Target, a DUF982 domain-containing protein from Mesorhizobium: MSTFLPLTIKFVDGDSMVVSSIADARKALDGKWANKQAAPYTAAVRLVDDALNGICRPAIAFDAFAKAAVEQGLLKPAKPSSALAMLDELCAPDGQVQRDRSGR

Starting binder, a 67-residue minibinder: SRRARISRKILRLRRKFRRENPEKLREYQRLVRENGGAIRHNMGPYSKSMAKELRAFKRAVKKVLAQ

Predicted complex (target, then binder):
Amino acid sequence: MSTFLPLTIKFVDGDSMVVSSIADARKALDGKWANKQAAPYTAAVRLVDDALNGICRPAIAFDAFAKAAVEQGLLKPAKPSSALAMLDELCAPDGQVQRDRSGR
Amino acid sequence: SRRARISRKILRLRRKFRRENPEKLREYQRLVRENGGAIRHNMGPYSKSMAKELRAFKRAVKKVLAQ
């Protein structure tokens, strides 16, 4: 039921798929991967299957899928973004920025 | 002290930004919660839509730090 911001997956045979749901991720895991024995891949399969069965939160499974895809070169690594880093900082509570401001 | 005054000015800038952009920041927080780490792969258009505001914030912080 959850829909995610889409990921473009490029399989090792050159085919592409847009993945924006756990169902899409499950289908993509059956595609052409370089190594279906890799730990990140098998973790993604387990978590995606658990999410389809309502056992695992979809966001956790989707993140595991993205990590597996990056590890095998099917998904480009996220580029460092100063804009996204600033947004994370602006959303954080003011006290979280610095823990020790005196006496050290 | 100068460090404490600089820190207060930066916190004021952060609060101003949050006050002026509450809907966009709330939307960003929702997307991070819903997408987890995968958000990093497809948020370029969103961060670009705020590019002017973020750039202005960065310049203001630099100004305070230079004092």

The site has two parts. A target helix presents A83, L84, M86, L87, L90 and C91, with acidic D88, E89 and D94 in or just beyond it. The second part gathers target L5, L7, F62, D63 and the loop from L75 to A78. All structures and changes in binding described here are computed, not measured.

Binder G37 and I39 only graze target D63 and L5, respectively. How would you describe the impact of G37P/I39M on binding?

Prediction: Positive, most likely, and this mutant becomes the running best. P37 rests against target D63, although binder A38 loses its backbone hydrogen bond there, and M39 remains peripheral. Proline may steady the start of helix 3, but neither substitution is tested alone.

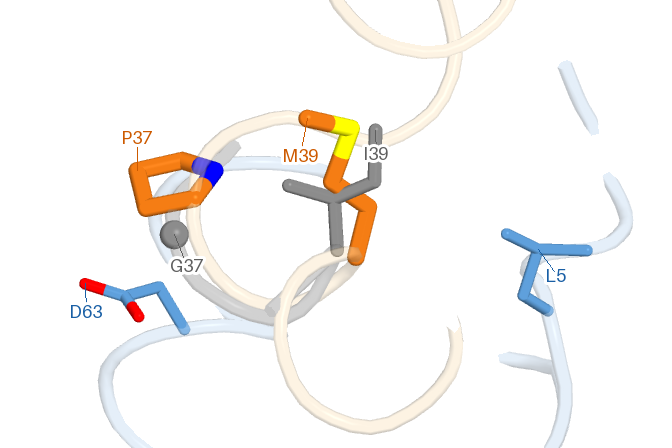
G37P/I39M near target L5 and D63, with old side chains gray, new ones orange and target residues blue. Only one of the repeated predictions is pictured each time, with dashes for its possible hydrogen bonds; the description keeps to bonds found in a majority of the models.

Binder R14 touches target L90 and hydrogen-bonds to the backbone of E89 and A92. Both R14 and R15 pair with target D94, while E34 brushes target F4. How is binding affected by R14Y/R15I/E34G?

Prediction: Very negatively. No reliable bound arrangement emerges. Removing positive charges beside target D94 could contribute, as could putting a flexible glycine in helix 2.

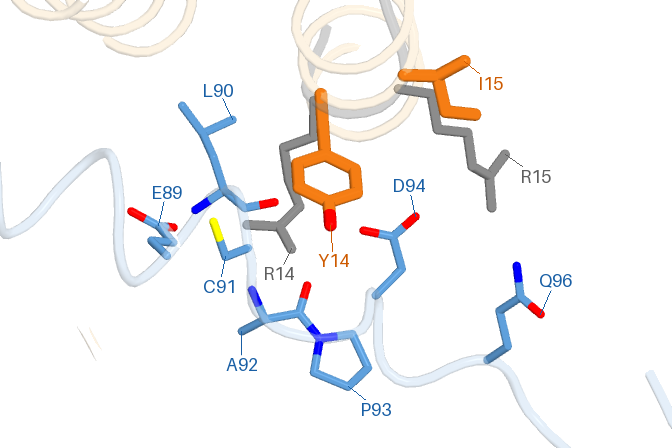
R14Y/R15I overlaid on the earlier pose, near target E89, L90, A92 and D94.

Binder A38 lies against target F62. Binder H41 nestles among target L7, L75, P77 and A78 and hydrogen-bonds to the K76 backbone. After A38R/H41Y, does the binder attach better?

Prediction: No, far less well. The binder cannot be placed with confidence. Both side chains grow, so crowding is a possible cause.

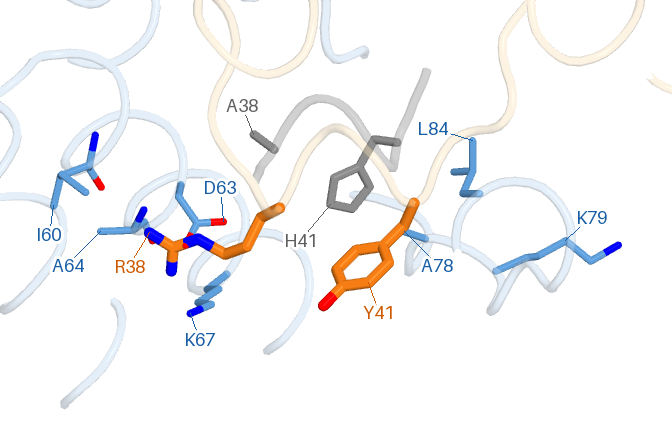
A38R/H41Y overlaid on the earlier pose, near target D63, K67 and A78.

Binder R14 engages target E89, L90, A92 and D94, S47 skims target A83 and L84, and F57 meets target L90. What is the impact of R14K/S47L/F57Y?

Prediction: Positive, most likely, and all three join the running best. K14 keeps target L90 but trades the backbone bonds and D94 salt bridge for pairing with E89. L47 covers target A83 and L84, and Y57 spans target M86 and L90. Fuller coverage of this hydrophobic helix may explain the gain.

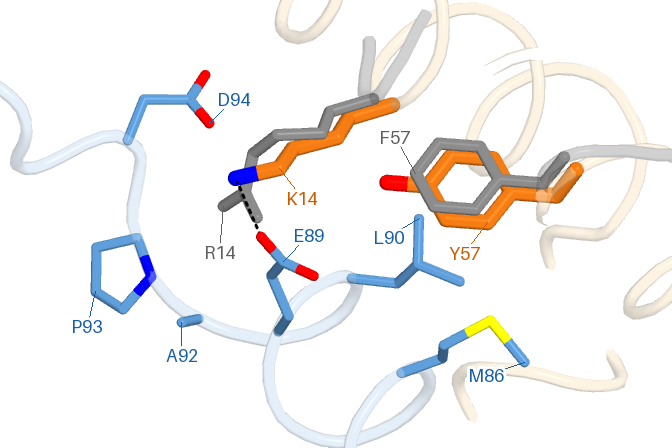
R14K and F57Y near target M86, E89, L90 and D94.

Binder Q29 touches target C91. N35 and N42 both contact target L5, hydrogen-bonding to the backbone of L5 and P6, respectively. How is binding affected by Q29W/N35W/N42L?

Prediction: Very negatively, with no dependable model of the complex. Small amides probably suit the exposed target backbone better than these hydrophobic replacements do, though W29 could also be responsible.

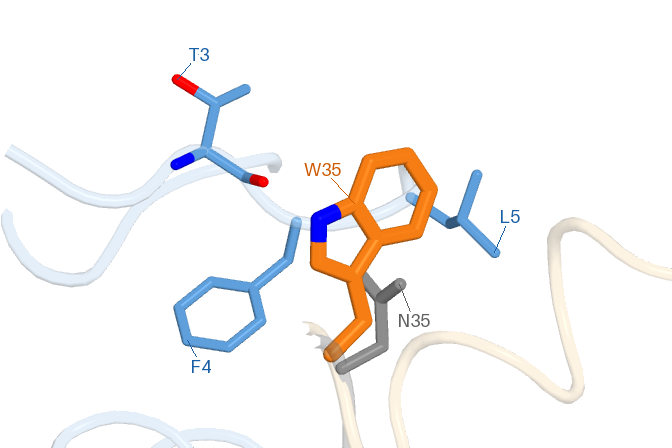
N35W overlaid on the earlier pose, beside target T3, F4 and L5.

Binder R8 has no lasting partner, while R40 forms a salt bridge with target D63 and touches A78. Does R8K/R40K make the binder attach better?

Prediction: No, less well. K8 stays uninvolved, and K40 keeps target A78 but loses the salt bridge. The charge is unchanged, so arginine's reach may be what matters.

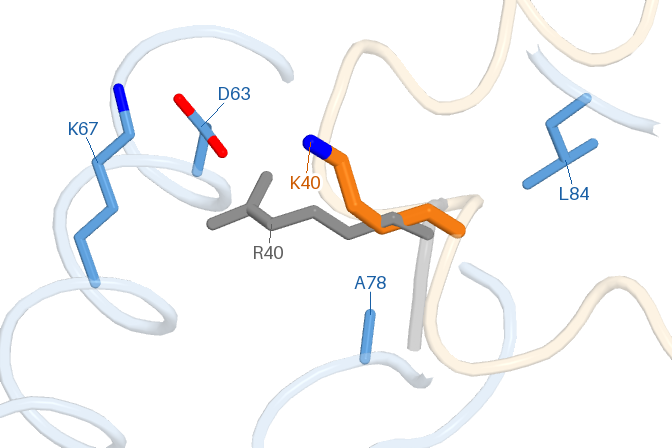
R40K near target D63, K67, A78 and L84.

Binder L47 sits against target A83 and L84. How would you describe the impact of L47S?

Prediction: Strongly negative, most likely. Serine hardly reaches either residue, and binder R40 switches from target D63 to D88. This single reversal shows that leucine matters to the running best, presumably by burying nonpolar surface.

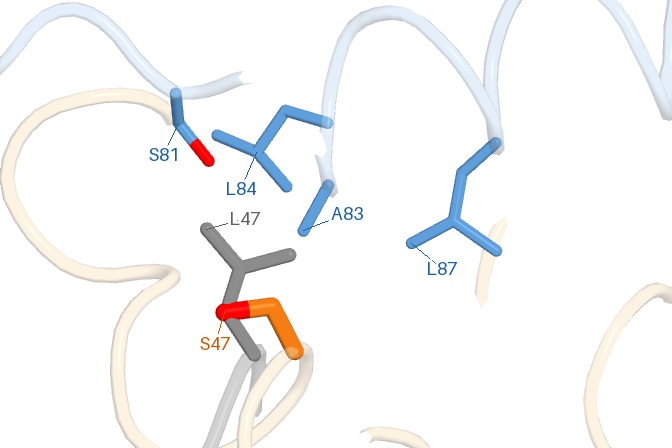
L47S near target S81, A83, L84 and L87.

Binder R8 makes no steady contact, N35 bonds to the target L5 backbone, and L47 covers target A83 and L84. How is binding affected by R8Y/N35S/L47Q?

Prediction: Very negatively, and the binder's placement is uncertain. Glutamine, like serine before it, puts a polar group at position 47, and S35 may be too short to reach the target backbone.

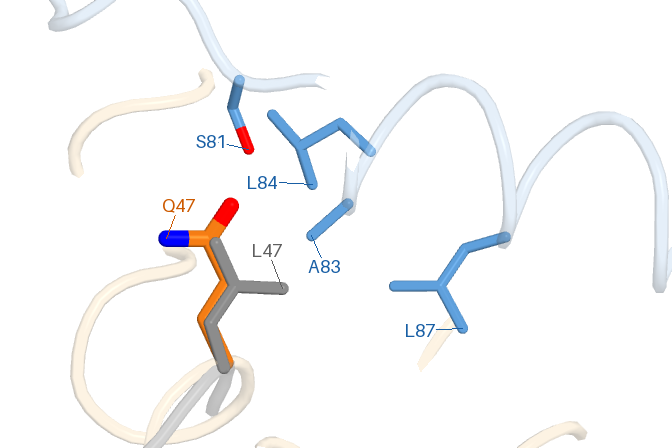
L47Q overlaid on the earlier pose, near target A83, L84 and L87.

Binder Y28 lies across target L87, D88 and C91, hydrogen-bonding to D88. H41 occupies the pocket by target L7 and bonds to the K76 backbone. After Y28F/H41Q, does the binder attach better?

Prediction: No, far less well. No trustworthy pose results. Losing the tyrosine hydroxyl, the histidine ring or both could account for this.

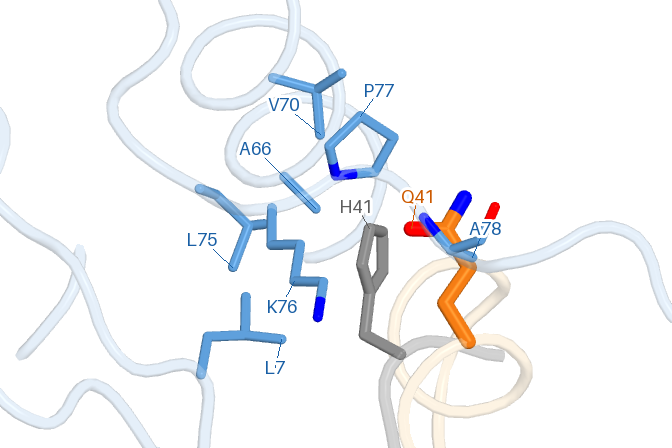
H41Q overlaid on the earlier pose, among target L7, L75, K76 and P77.

Binder R8 lacks a regular partner, F17 meets target L90, and R40 contacts target D63 and A78. What is the impact of R8A/F17Y/R40L?

Prediction: Strongly negative, most likely, leaving no convincing complex to inspect. Leucine cannot form the salt bridge to target D63 that lysine also lost, but the other substitutions may share the blame.

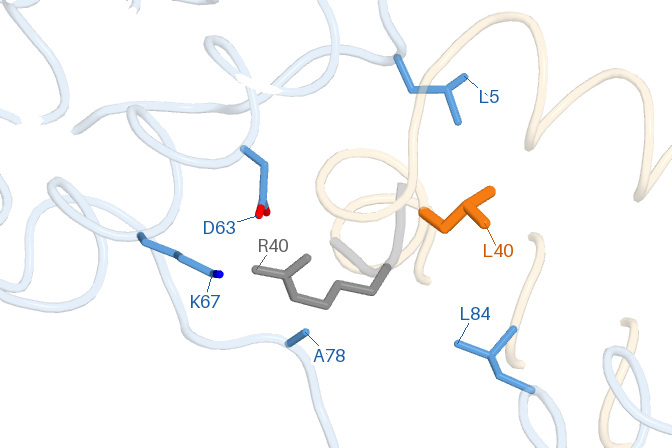
R40L overlaid on the earlier pose, near target D63 and A78.

Binder R18 pairs with target D94 and hydrogen-bonds to the backbone of L90 and A92. M43 leans on target L84. How is binding affected by R18K/M43Y?

Prediction: Very negatively. K18 retains target L90 and D94 but loses the A92 bond. Y43 keeps target L84 and adds a hydrogen bond to S81, while binder R40 loses its salt bridge. Lysine may be a poor stand-in for arginine's branched donor group, or tyrosine may disturb its neighbours.

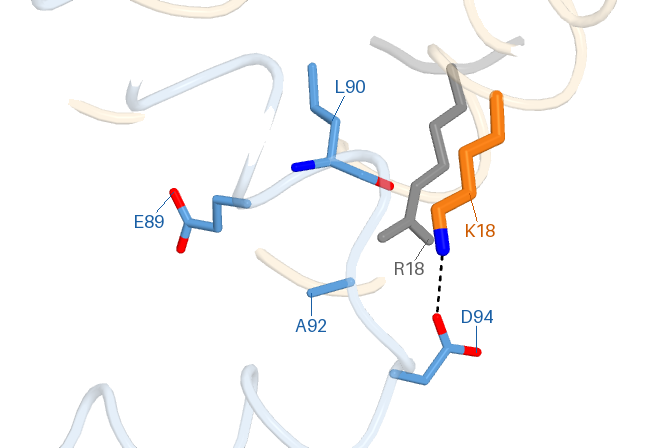
R18K near target E89, L90, A92 and D94.

Binder Y46 rests on target L87. Does Y46F make the binder attach better?

Prediction: No, less well. Phenylalanine still meets target L87, and binder Y28 gains contact with target L84. The hydroxyl appears useful, but the contacts do not show why.

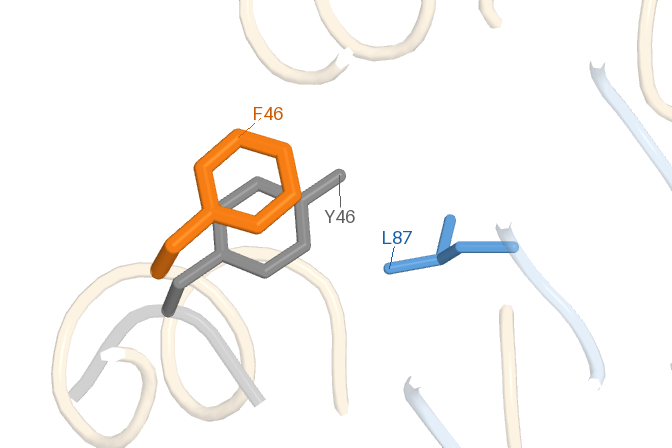
Y46F beside target L87.

Binder L25 touches target C91. How would you describe the impact of L25Y?

Prediction: Strongly negative, most likely. Tyrosine keeps target C91, but binder Q29 loses it. The larger ring may prevent helix 2 from settling closely.

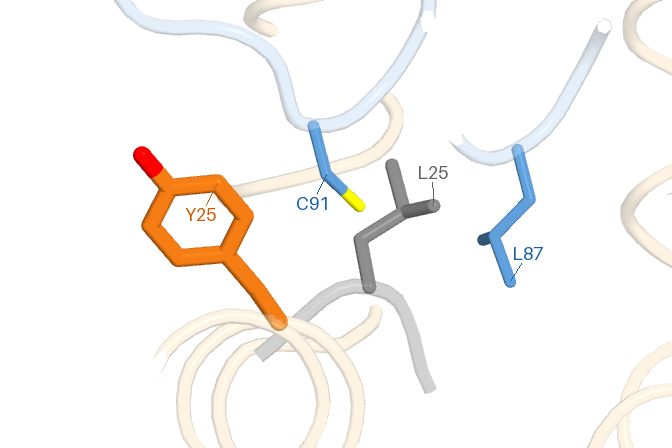
L25Y near target L87 and C91.

Binder F17 lies against target L90, and L54 against target L87. How is binding affected by F17Q/L54F?

Prediction: Very negatively. Q17 still touches target L90, and F54 spreads over target M86, L87 and L90. However, binder R40 leaves target D63 and A78 for L84, which binder M43 no longer meets. Glutamine may cover leucine poorly, or the added bulk may shift helix 3.

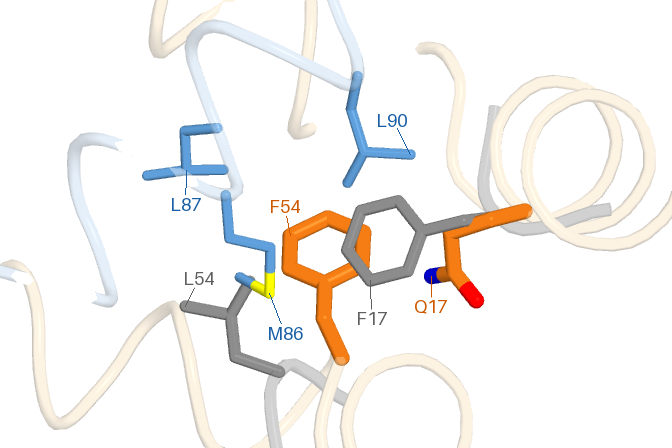
F17Q/L54F near target M86, L87 and L90, with the old binder overlaid on the new pose.

Binder Y28 contacts target L87 and C91 and hydrogen-bonds to D88. After Y28L, does the binder attach better?

Prediction: No, far less well. Leucine retains only target L87, and a new contact between binder M39 and target L5 does not compensate. Tyrosine probably fits because it combines a broad ring with a polar tip.

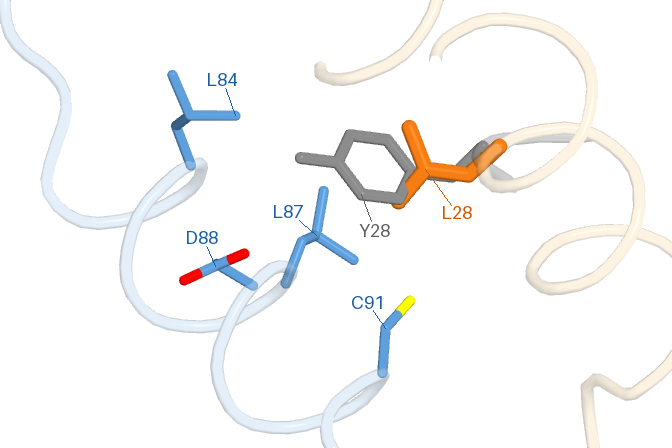
Y28L near target L84, L87, D88 and C91.

Binder N42 touches target L5 and bonds to the P6 backbone, while Y46 meets target L87. What is the impact of N42Y/Y46F?

Prediction: Strongly negative, most likely. Y42 reaches target L5, L7, L75 and P77 but gives up the backbone bond, and binder N35 and P37 lose packing. F46 keeps target L87. Since Y46F alone costs less, N42Y probably adds harm despite its wider contact.

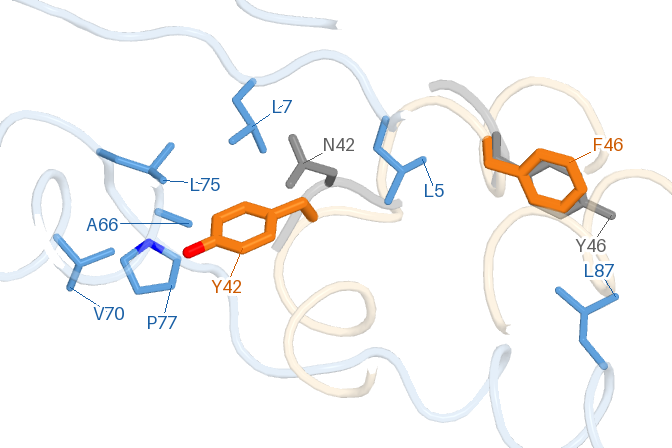
N42Y/Y46F near target L5, L7, P77 and L87, with the old binder overlaid on the new pose.

Binder V32 makes no persistent contact with the target. How is binding affected by V32K?

Prediction: Positively, and this mutant becomes the running best. K32 forms a salt bridge with target D88. The long, charged side chain apparently reaches a partner unavailable to valine, while binder Y28 keeps its hydrogen bond to the same aspartate.

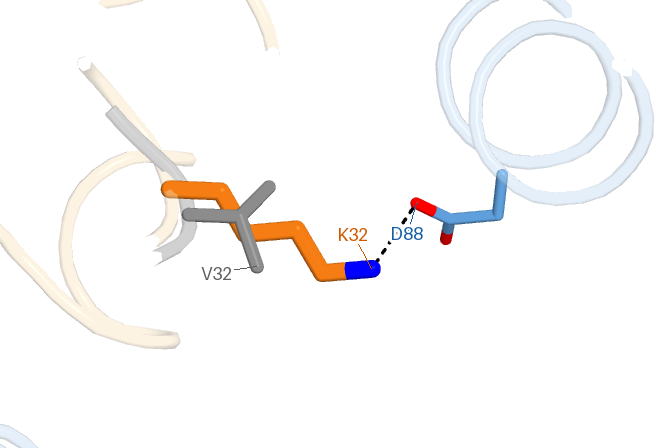
V32K beside target D88.

In the running best, binder K14 touches target L90, and E34 only brushes target F4. Does K14R/E34R make the binder attach better?

Prediction: No, far less well. R14 adds a salt bridge to target D94 and backbone bonds to E89, A92 and P93, and R34 bonds to the target T3 backbone. Meanwhile, binder R18 loses its bond to target A92, and R40 its pairing with target D63. The new interactions may displace more valuable ones, though neither substitution is isolated.

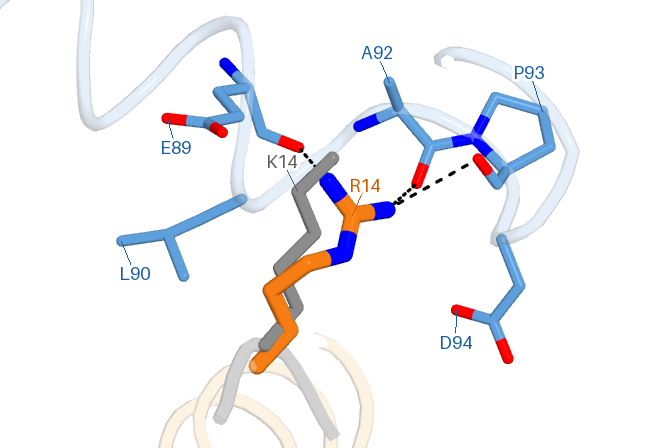
K14R near target E89, A92, P93 and D94.

Binder R18 engages target L90, A92 and D94, Y28 meets target L87, D88 and C91, and H41 bonds to the target K76 backbone. How would you describe the impact of R18N/Y28V/H41Y?

Prediction: Strongly negative, most likely. N18 scarcely reaches target L90, and V28 keeps only target L87. Y41 extends to target A66 and V70 but loses the backbone bond. Binder L25, Y46 and L54 also lose contacts, suggesting a looser hold on the target helix.

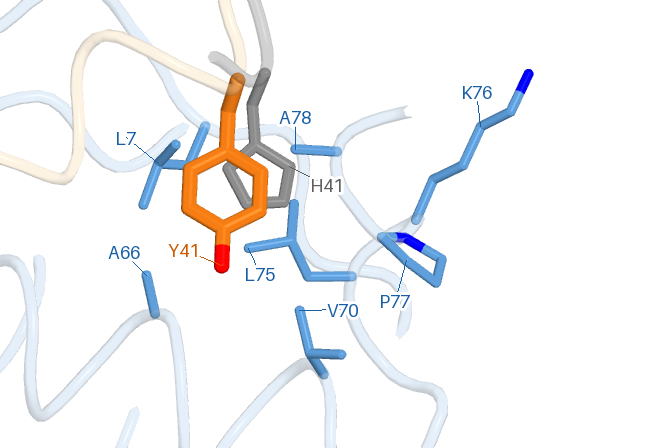
H41Y among target L7, A66, V70, L75 and P77.

The best design overall carries R14K/V32K/G37P/I39M/S47L/F57Y and is predicted to bind far better than the start: SRRARISRKILRLKRKFRRENPEKLREYQRLKRENGPAMRHNMGPYLKSMAKELRAYKRAVKKVLAQ

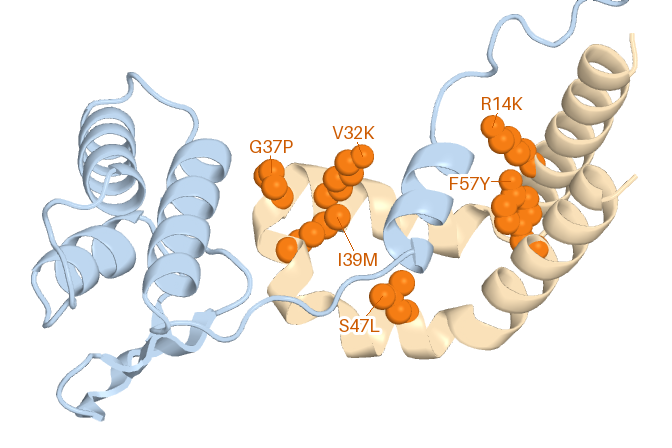
The final complex, with the target pale blue, the binder pale orange and side chains that differ from the start as orange spheres.

The predictions favor a well-fitted hydrophobic face along the target helix from A83 to C91. Single substitutions support binder L25, Y28, Y46 and L47, while F17, M43, L54 and Y57 complete that surface. Around it, they favor positive side chains that reach the target's aspartates: K32 for D88 and, on evidence from combined substitutions, R18 for D94 and R40 for D63.

At the target loops, the favored binder keeps N35, H41 and N42, compact polar residues that hydrogen-bond to backbone. Binder K14, P37, M39 and Y57 are supported only as members of groups. The predictions discourage polar residues at binder position 47, smaller ones at 28, tyrosine at 25, 41 or 42, and removal of the Y46 hydroxyl. They also warn against adding contacts at the expense of established hydrogen bonds and salt bridges.